# Interface mutations in a minibinder designed against a GLPGLI family protein

Target, a GLPGLI family protein from Bacteroidota: MKQYLITIVLVSAYILGDAQTQLNDSNIAKTMQKLSDTTVIIQYPSVWSREPFLLFLSKTGDTITAYEYRRPEIRIVKGLVPSAIRKAMYYKDLTEYMNEPVSVNRYFIEKDIAVDTLRNLWNNILSLKLWLMKDDAIEGSGCPTVKGSNVSIDDAGGIYILLISKVEIKPLNFYAPDDFERMCPGRKGRQGAIKLSGLIGGVFKEH

Starting minibinder, 79 residues: GKKLSEGVKTVAEALKEFLKDNPDFFDPKKNKRKVARLLLLVNLSKSPEDAKETLEAVIDQVGPEKREAFEEFIDKLFG

Structure prediction before any mutation:
């Protein structure tokens, strides 16, 4: 009995250690719920990078704000600071960013995007009906098995969407949605996530 | 823990009330976005001292007619 319980707890802790769970329960998410009417956060999880990089679009009244949450590039002139010190500074900064923000002023980068551009982006996002979307947790990952053949993808990235309103914080997870939509098209949730990524990414990249 | 969170919450609530009483606190061109960002950063602060540093960092961006009132607000809140 105790061995089964210990095994179940260890397996459950491993599964529940997903970084996605941390964001939707985070102080960042709760603060955005408190301060805004509606916030959409998009993240691109990757097995190759564990460093958070988040795109925020938030609306309160008529005001729409756009942020990137990321670690700013630290420019250190190589000739002025020895390599060992530069390396130690890099890891210290990365550790603080990964575990707890020391100064949130550094990590929230406001995007200077024109008001009309933000309004058009927001209206396009509303048309996606994000709150009605079904993610991989509901529809499953991958493609349906066809004639005994399975399609799988290893080491791909994903799209993580966090929808925040005054009444709920709703995560949506999509593993390799571009690849699987190409292989087995037709899921409205995947299509919506891909379209959201294109809308936000296109606007944020240009500014 | 709890005392640090209550201290930051107190600063954030005081700031919200101060901003209600002081419209057009920043440059009118970007006031609403700067207010939204300031409120966000104060609410995310890990300590009252971190919140104070955040407030002090924006003093130079405050409109000339509001700057003295803002400095007095900071002094009263943390003094």
């Amino acid at each position: 009995m105790k061995q089964y319980l210990i095994t179940i707890v260890l397996v459950s802790a491993y599964i529940l250690g997903d970084a996605q769970t941390q964001l939707n329960d985070s102080n960042i998410a709760k603060t955005m719920q408190k301060l805004s009417d509606t916030t959409v956060i998009i993240q691109y999880p990757s097995v190759w990078s564990r460093e958070p990089f988040l795109l925020f679009l938030s609306k309160t009244g008529d005001t729409i704000t756009a942020y990137e949450y990321r670690r700013p590039e630290i420019r250190i002139v190589k000739g002025l600071v020895p390599s060992a010190i530069r390396k130690a500074m890099y890891y210290k900064d990365l550790t603080e960013y990964m575990n707890e923000p020391v100064s949130v002023n550094r990590y929230f980068i406001e995007k200077d995007i024109a008001v009309d551009t933000l309004r058009n982006l927001w209206n396009n996002i509303l048309s996606l009906k994000l709150w009605l979307m079904k993610d991989d947790a509901i529809e499953g990952s991958g493609c349906p098995t066809v004639k005994g053949s399975n399609v799988s993808i290893d080491d791909a990235g994903g799209i993580y969407i966090l929808l925040i309103s005054k009444v709920e914080i709703k995560p949506l997870n999509f593993y390799a949605p571009d690849d699987f939509e190409r292989m087995c098209p037709g899921r409205k949730g995947r299509q919506g996530a891909i379209k959201l990524s294109g809308l936000i990414g296109g606007v944020f990249k240009e500014h | 823990g709890k005392k640090l969170s209550e201290g930051v919450k107190t600063v954030a609530e005081a700031l919200k009330e101060f901003l209600k009483d002081n419209p057009d606190f920043f440059d009118p061109k970007k006031n609403k976005r700067k207010v939204a960002r300031l409120l966000l950063l104060v609410n995310l602060s890990k300590s009252p001292e971190d919140a104070k540093e955040t407030l002090e960092a924006v003093i130079d961006q405050v409109g000339p007619e509001k700057r003295e009132a803002f400095e007095e607000f900071i002094d009263k809140l943390f003094g």

The binder meets the target mainly through helix 2. The site has a hydrophobic patch, formed by target M32, L35, Y67, V104 and F108, beside a polar stretch that includes N105, E110 and D112.

All structures and outcomes here are computational predictions, assessed at the interface, rather than measurements. Each round mutates the best design so far, called the parent sequence.

## Round 1: L40Q

Binder L40, in helix 2, rests against target M32, L35, Y67 and F108, and is changed to glutamine. Per the model, binding after L40Q falls sharply, and the parent sequence is kept. The variant cannot be placed reliably on the target, so its contacts are unknown. A polar amide is probably costly to bury among these largely nonpolar side chains.

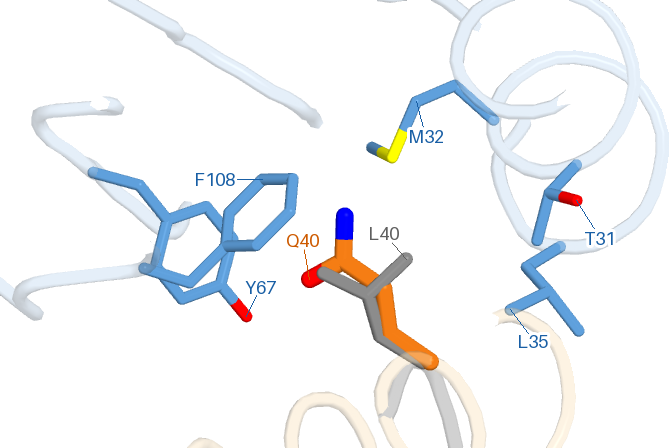
L40Q is overlaid on the parent pose near target M32, L35, Y67 and F108, with the old side chain gray, the new one orange and target residues blue. These views use one predicted model apiece and draw its polar contacts as dashes; only those that persist from model to model count as bonds in the text.

## Round 2: A36L

Binder A36, in helix 2, only grazes target T65 and Y67, and becomes leucine. Modelled in complex with the target, the variant appears to be a stronger binder, and A36L is carried forward. L36 lies against target T60 and T63. The longer side chain likely covers nonpolar parts of these strand threonines that alanine cannot reach.

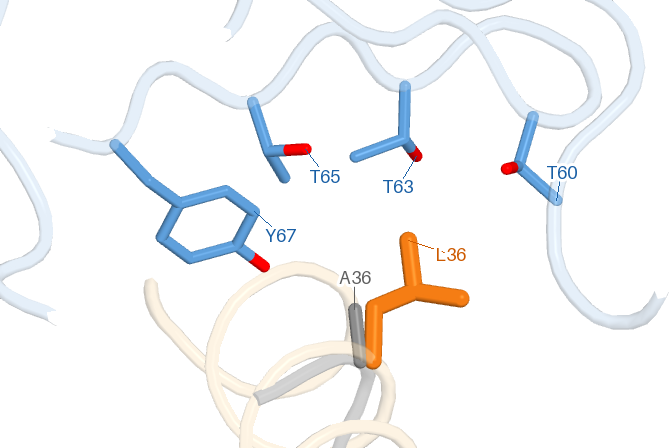
A36L is shown with target T60, T63, T65 and Y67.

## Round 3: L40I and L41V

Two helix 2 leucines become β-branched residues. Binder L40 contacts target M32, L35, Y67 and F108, while L41 contacts target V104, N105 and F108. The pair is predicted to be strongly stabilizing for binding, and both mutations join the parent sequence.

I40 and V41 keep the same partners. Binder R37 gains packing against target F108 and recovers a hydrogen bond to the N105 backbone seen in the starting design. The new shapes may let the helix settle more snugly, although neither mutation can be credited alone.

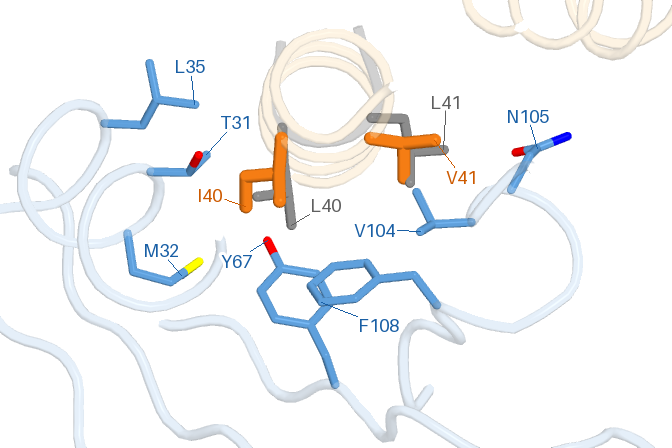
L40I and L41V are shown with target M32, L35, Y67, V104, N105 and F108.

## Round 4: K30I and K34L

Two binder lysines become hydrophobic. K30, in a loop, forms a salt bridge with target D112, whereas K34, in helix 2, has no lasting target contact. Modelled binding drops steeply, and both mutations are discarded.

Neither new residue engages the target, and binder T54 loses its packing against target N105. The missing salt bridge is a plausible cause, but removing the charge at binder position 34, near target E110, may also matter.

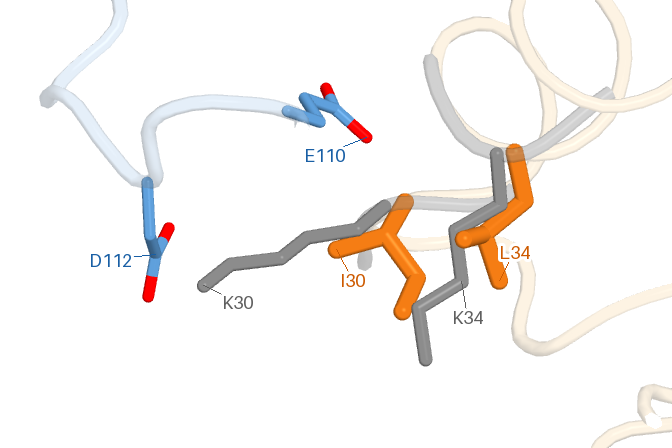
Binder K30I and K34L are shown with target E110 and D112.

## Round 5: N43F and S47N

Binder N43, in helix 2, touches target T31 and L35 and hydrogen-bonds to target K34. Binder S47, in a loop, has no regular partner. The modelled N43F/S47N variant seems a weaker binder than the parent sequence and is set aside.

F43 lies against target T31, K34 and L35 but cannot form the hydrogen bond, and N47 remains unengaged. The added nonpolar contact may not repay the lost polar one, though S47N could contribute.

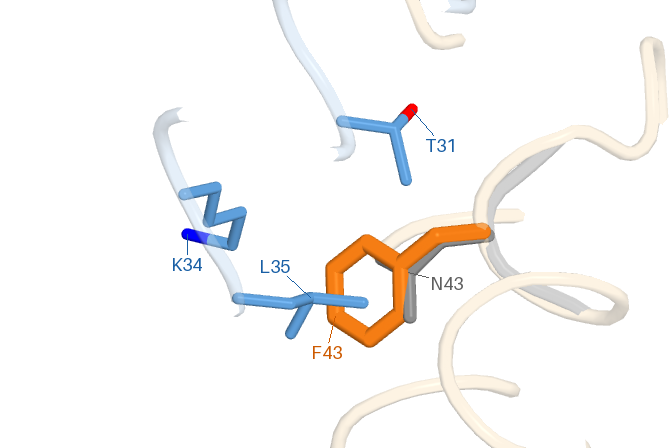
N43F is shown with target T31, K34 and L35.

## Round 6: R37I

Binder R37, in helix 2, lies against target Y67 and F108 and hydrogen-bonds to N105 and to the backbones of N105 and F108. Its replacement by isoleucine is computed to be severely destabilizing for binding and is not retained.

I37 contacts target Y67 and E110 in a shifted pose, while binder L44 and T54 lose their packing against target V104 and N105, respectively. Arginine probably fixes the helix in position through hydrogen bonds that an isoleucine side chain cannot supply.

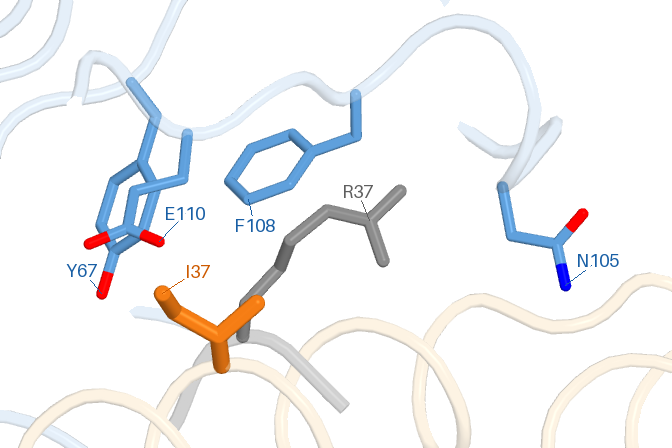
R37I is shown with target Y67, N105, F108 and E110.

## Round 7: K32W and K34L

In binder helix 2, K32 just brushes target T63, and K34 makes no persistent contact. Per the model, binding after K32W and K34L moves far downward, so the parent sequence stands. No dependable bound arrangement emerges, leaving no contacts to explain the result. The bulk of tryptophan and the loss of two positive charges are both possible causes.

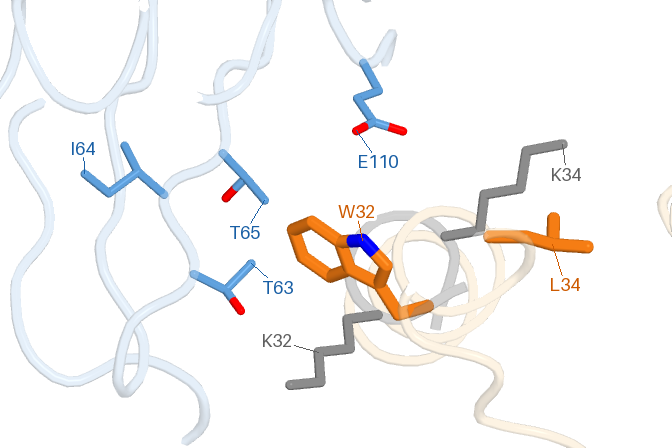
Binder K32W and K34L are overlaid on the parent pose near target T63, I64, T65 and E110.

## Round 8: K34Y and L36V

Tyrosine replaces the unengaged binder K34, and valine replaces L36, which contacts target T60 and T63. In the modelled complex, this variant looks a much weaker binder and is dropped.

Y34 finds no stable partner, V36 meets target T65 in place of T60 and T63, and binder R37 stops packing against target F108. Valine seems too short to do the work of leucine, although losing the lysine may share the blame.

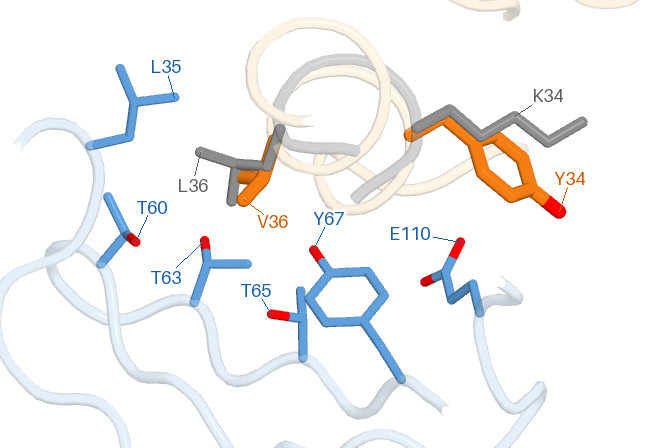
Binder L36V and K34Y are shown with target T60, T63, T65, Y67 and E110.

## Round 9: L44E and T54V

Binder L44, in helix 2, sits against target N27, I28, T31 and V104, and binder T54, in helix 3, touches target N105. Together, L44E and T54V are predicted to destabilize binding greatly, and neither is kept. The variant's placement is too uncertain to assign contacts. Burying a carboxylate beside target I28 and V104 is likely unfavorable, and T54V also removes a hydroxyl near N105.

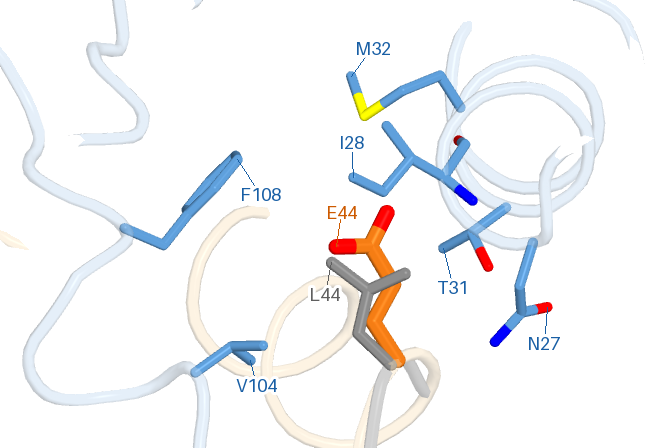
L44E is overlaid on the parent pose near target N27, I28, T31 and V104.

## Round 10: K9E

This mutation reverses the charge of binder K9, a helix 1 residue with no consistent target contact. Modelled binding moves neither appreciably up nor down, and the parent sequence is unchanged. E9 is likewise unengaged, although binder K46 picks up a contact with target V102. Position 9 probably lies too far outside the interface for its charge to matter much.

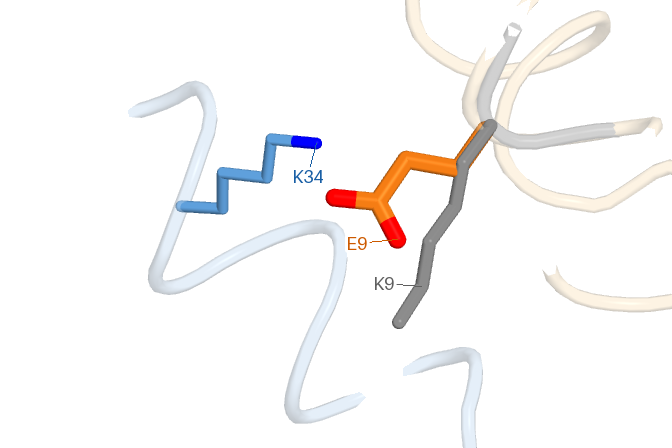
K9E is shown with target K34.

## Round 11: R33G and L39F

In helix 2, binder R33 lies along target T65 and E110, forms a salt bridge with E110 and hydrogen-bonds to the K111 and I113 backbones. Binder L39 skims target L35. Modelled with the target, the R33G/L39F variant appears to bind far more weakly and is discarded.

G33 makes only glancing contact with target T65, Y67 and E110, as does F39 with target L35. Binder L36 parts from target T60 and T63, and V41 from target V104. Glycine likely removes a polar anchor and loosens the helix, though its effect is not separated from that of L39F.

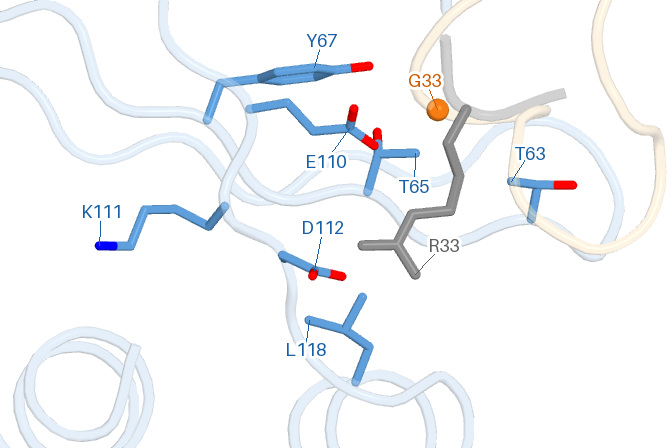
R33G is shown with target T65, Y67, E110, K111 and D112.

## Round 12: V41L and G63L

Leucine replaces binder V41, which contacts target V104, N105 and F108, and binder G63, a loop residue without a target partner. The computed effect is destabilizing for binding, and the parent sequence is retained.

L41 keeps the same partners and L63 gains none, but binder R37 loses its packing against target F108 and its hydrogen bonds to the N105 and F108 backbones. The larger residue at 41 may crowd this arginine, one helical turn away, while G63L could strain its loop.

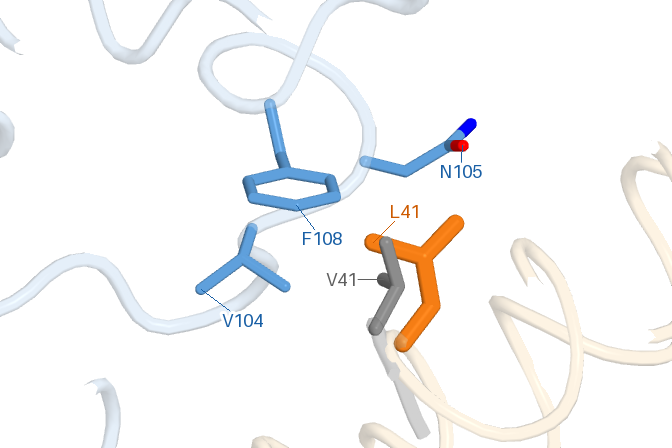
V41L is shown with target V104, N105 and F108.

## Round 13: I40L and N43Q

Binder I40 contacts target M32, L35, Y67 and F108, while N43 touches target T31 and L35 and hydrogen-bonds to target K34. Per the model, binding after I40L and N43Q declines, and neither mutation advances.

Both new residues keep their packing partners, but Q43 lacks the hydrogen bond. Target F108 loses packing with binder R37 and V41 and gains it with L44. Either the longer amide or the rearrangement around F108 could account for the decline.

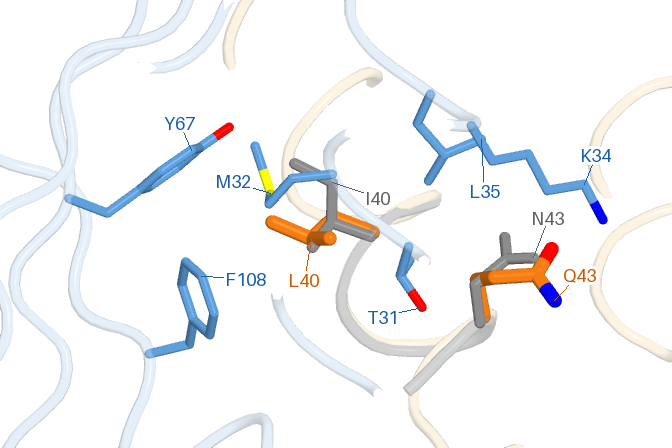
I40L and N43Q are shown with target T31, M32, K34, L35, Y67 and F108.

## Round 14: K34R and V41L

Arginine replaces the unengaged binder K34, and leucine replaces V41, which meets target V104, N105 and F108. The modelled variant is seemingly a far weaker binder and is not carried forward.

R34 only brushes target E110. L41 retains target N105 and F108, but both it and binder L44 lose V104. Leucine may again disturb the seating of the helix, although these contacts do not clearly explain the size of the drop.

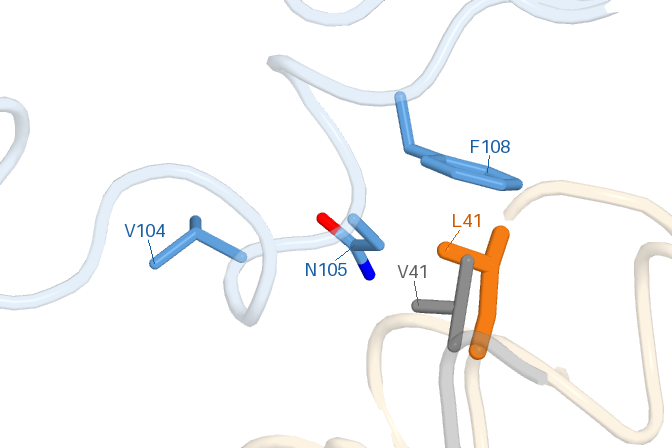
V41L is shown with target V104, N105 and F108.

## Round 15: K34R

Binder K34, which has no steady partner, now becomes arginine on its own. The change is predicted to be roughly neutral for binding, and the parent sequence keeps lysine. R34 preserves the charge and makes marginal contact with target E110. This suggests that the previous loss stems from V41L or from the combination.

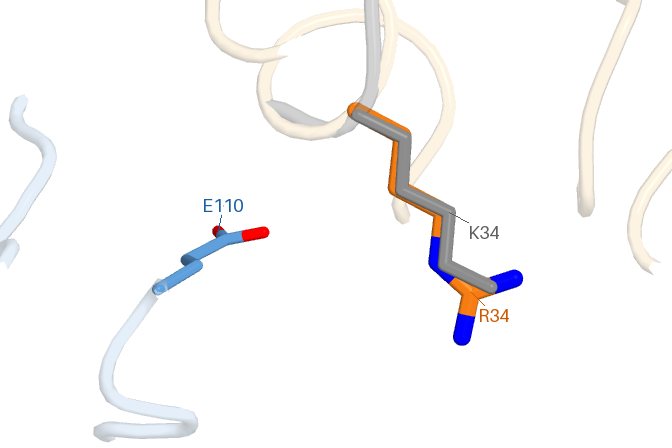
Binder K34R is shown with target E110.

## Round 16: L39I and V41L

Binder L39 lightly touches target L35, and V41 contacts target V104, N105 and F108. Modelled binding after L39I and V41L moves downward, and the parent sequence stands.

I39 makes fuller contact with target L35, but L41 loses target V104 and binder T54 loses target N105. Any benefit at position 39 is probably outweighed by a poorer fit at 41.

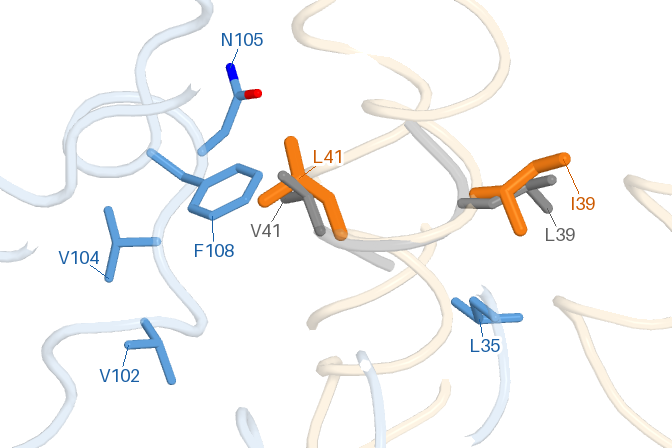
V41L and L39I are shown with target L35, V102, V104, N105 and F108.

## The design carrying A36L, L40I and L41V

The best design overall combines these three mutations. It is predicted to bind far better than the starting design, and its interface is modelled with confidence.

Final sequence: GKKLSEGVKTVAEALKEFLKDNPDFFDPKKNKRKVLRLLIVVNLSKSPEDAKETLEAVIDQVGPEKREAFEEFIDKLFG

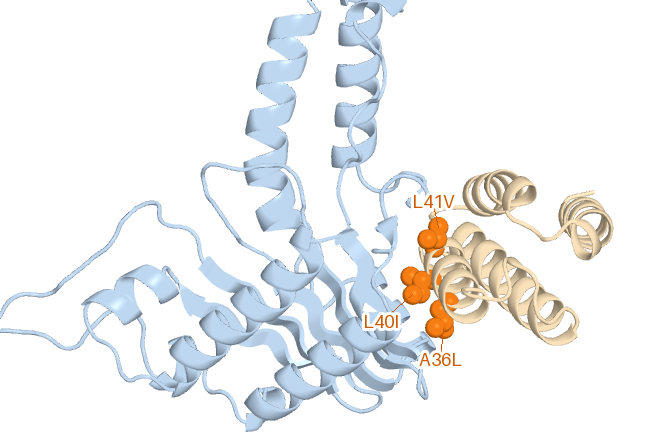
The final complex is shown with the target pale blue, the binder pale orange and the A36L, L40I and L41V side chains as orange spheres.

## What the predictions favor against this target

The predictions favor a binder helix with a closely fitted aliphatic face. L36 reaches target T60 and T63, I40 covers the patch around target M32, L35, Y67 and F108, and V41 and L44 meet target V104. Shape appears to matter, since isoleucine and valine at 40 and 41 outperform two leucines. Every variant restoring L41 fares worse, though each carries a second mutation.

Around this face, they favor specific polar side chains on the binder. R33 and R37 hydrogen-bond to the target backbone, R33 and K30 pair with target E110 and D112, and the short amide of N43 bonds to target K34. Binder T54 adds a contact with target N105.

They disfavor glutamine at 40 and isoleucine at 37. Paired mutations also argue, less directly, against a negative charge at 44, a shorter residue at 36, a larger one at 41 or 43, and removing the positive charge at binder positions 30, 33 or 34.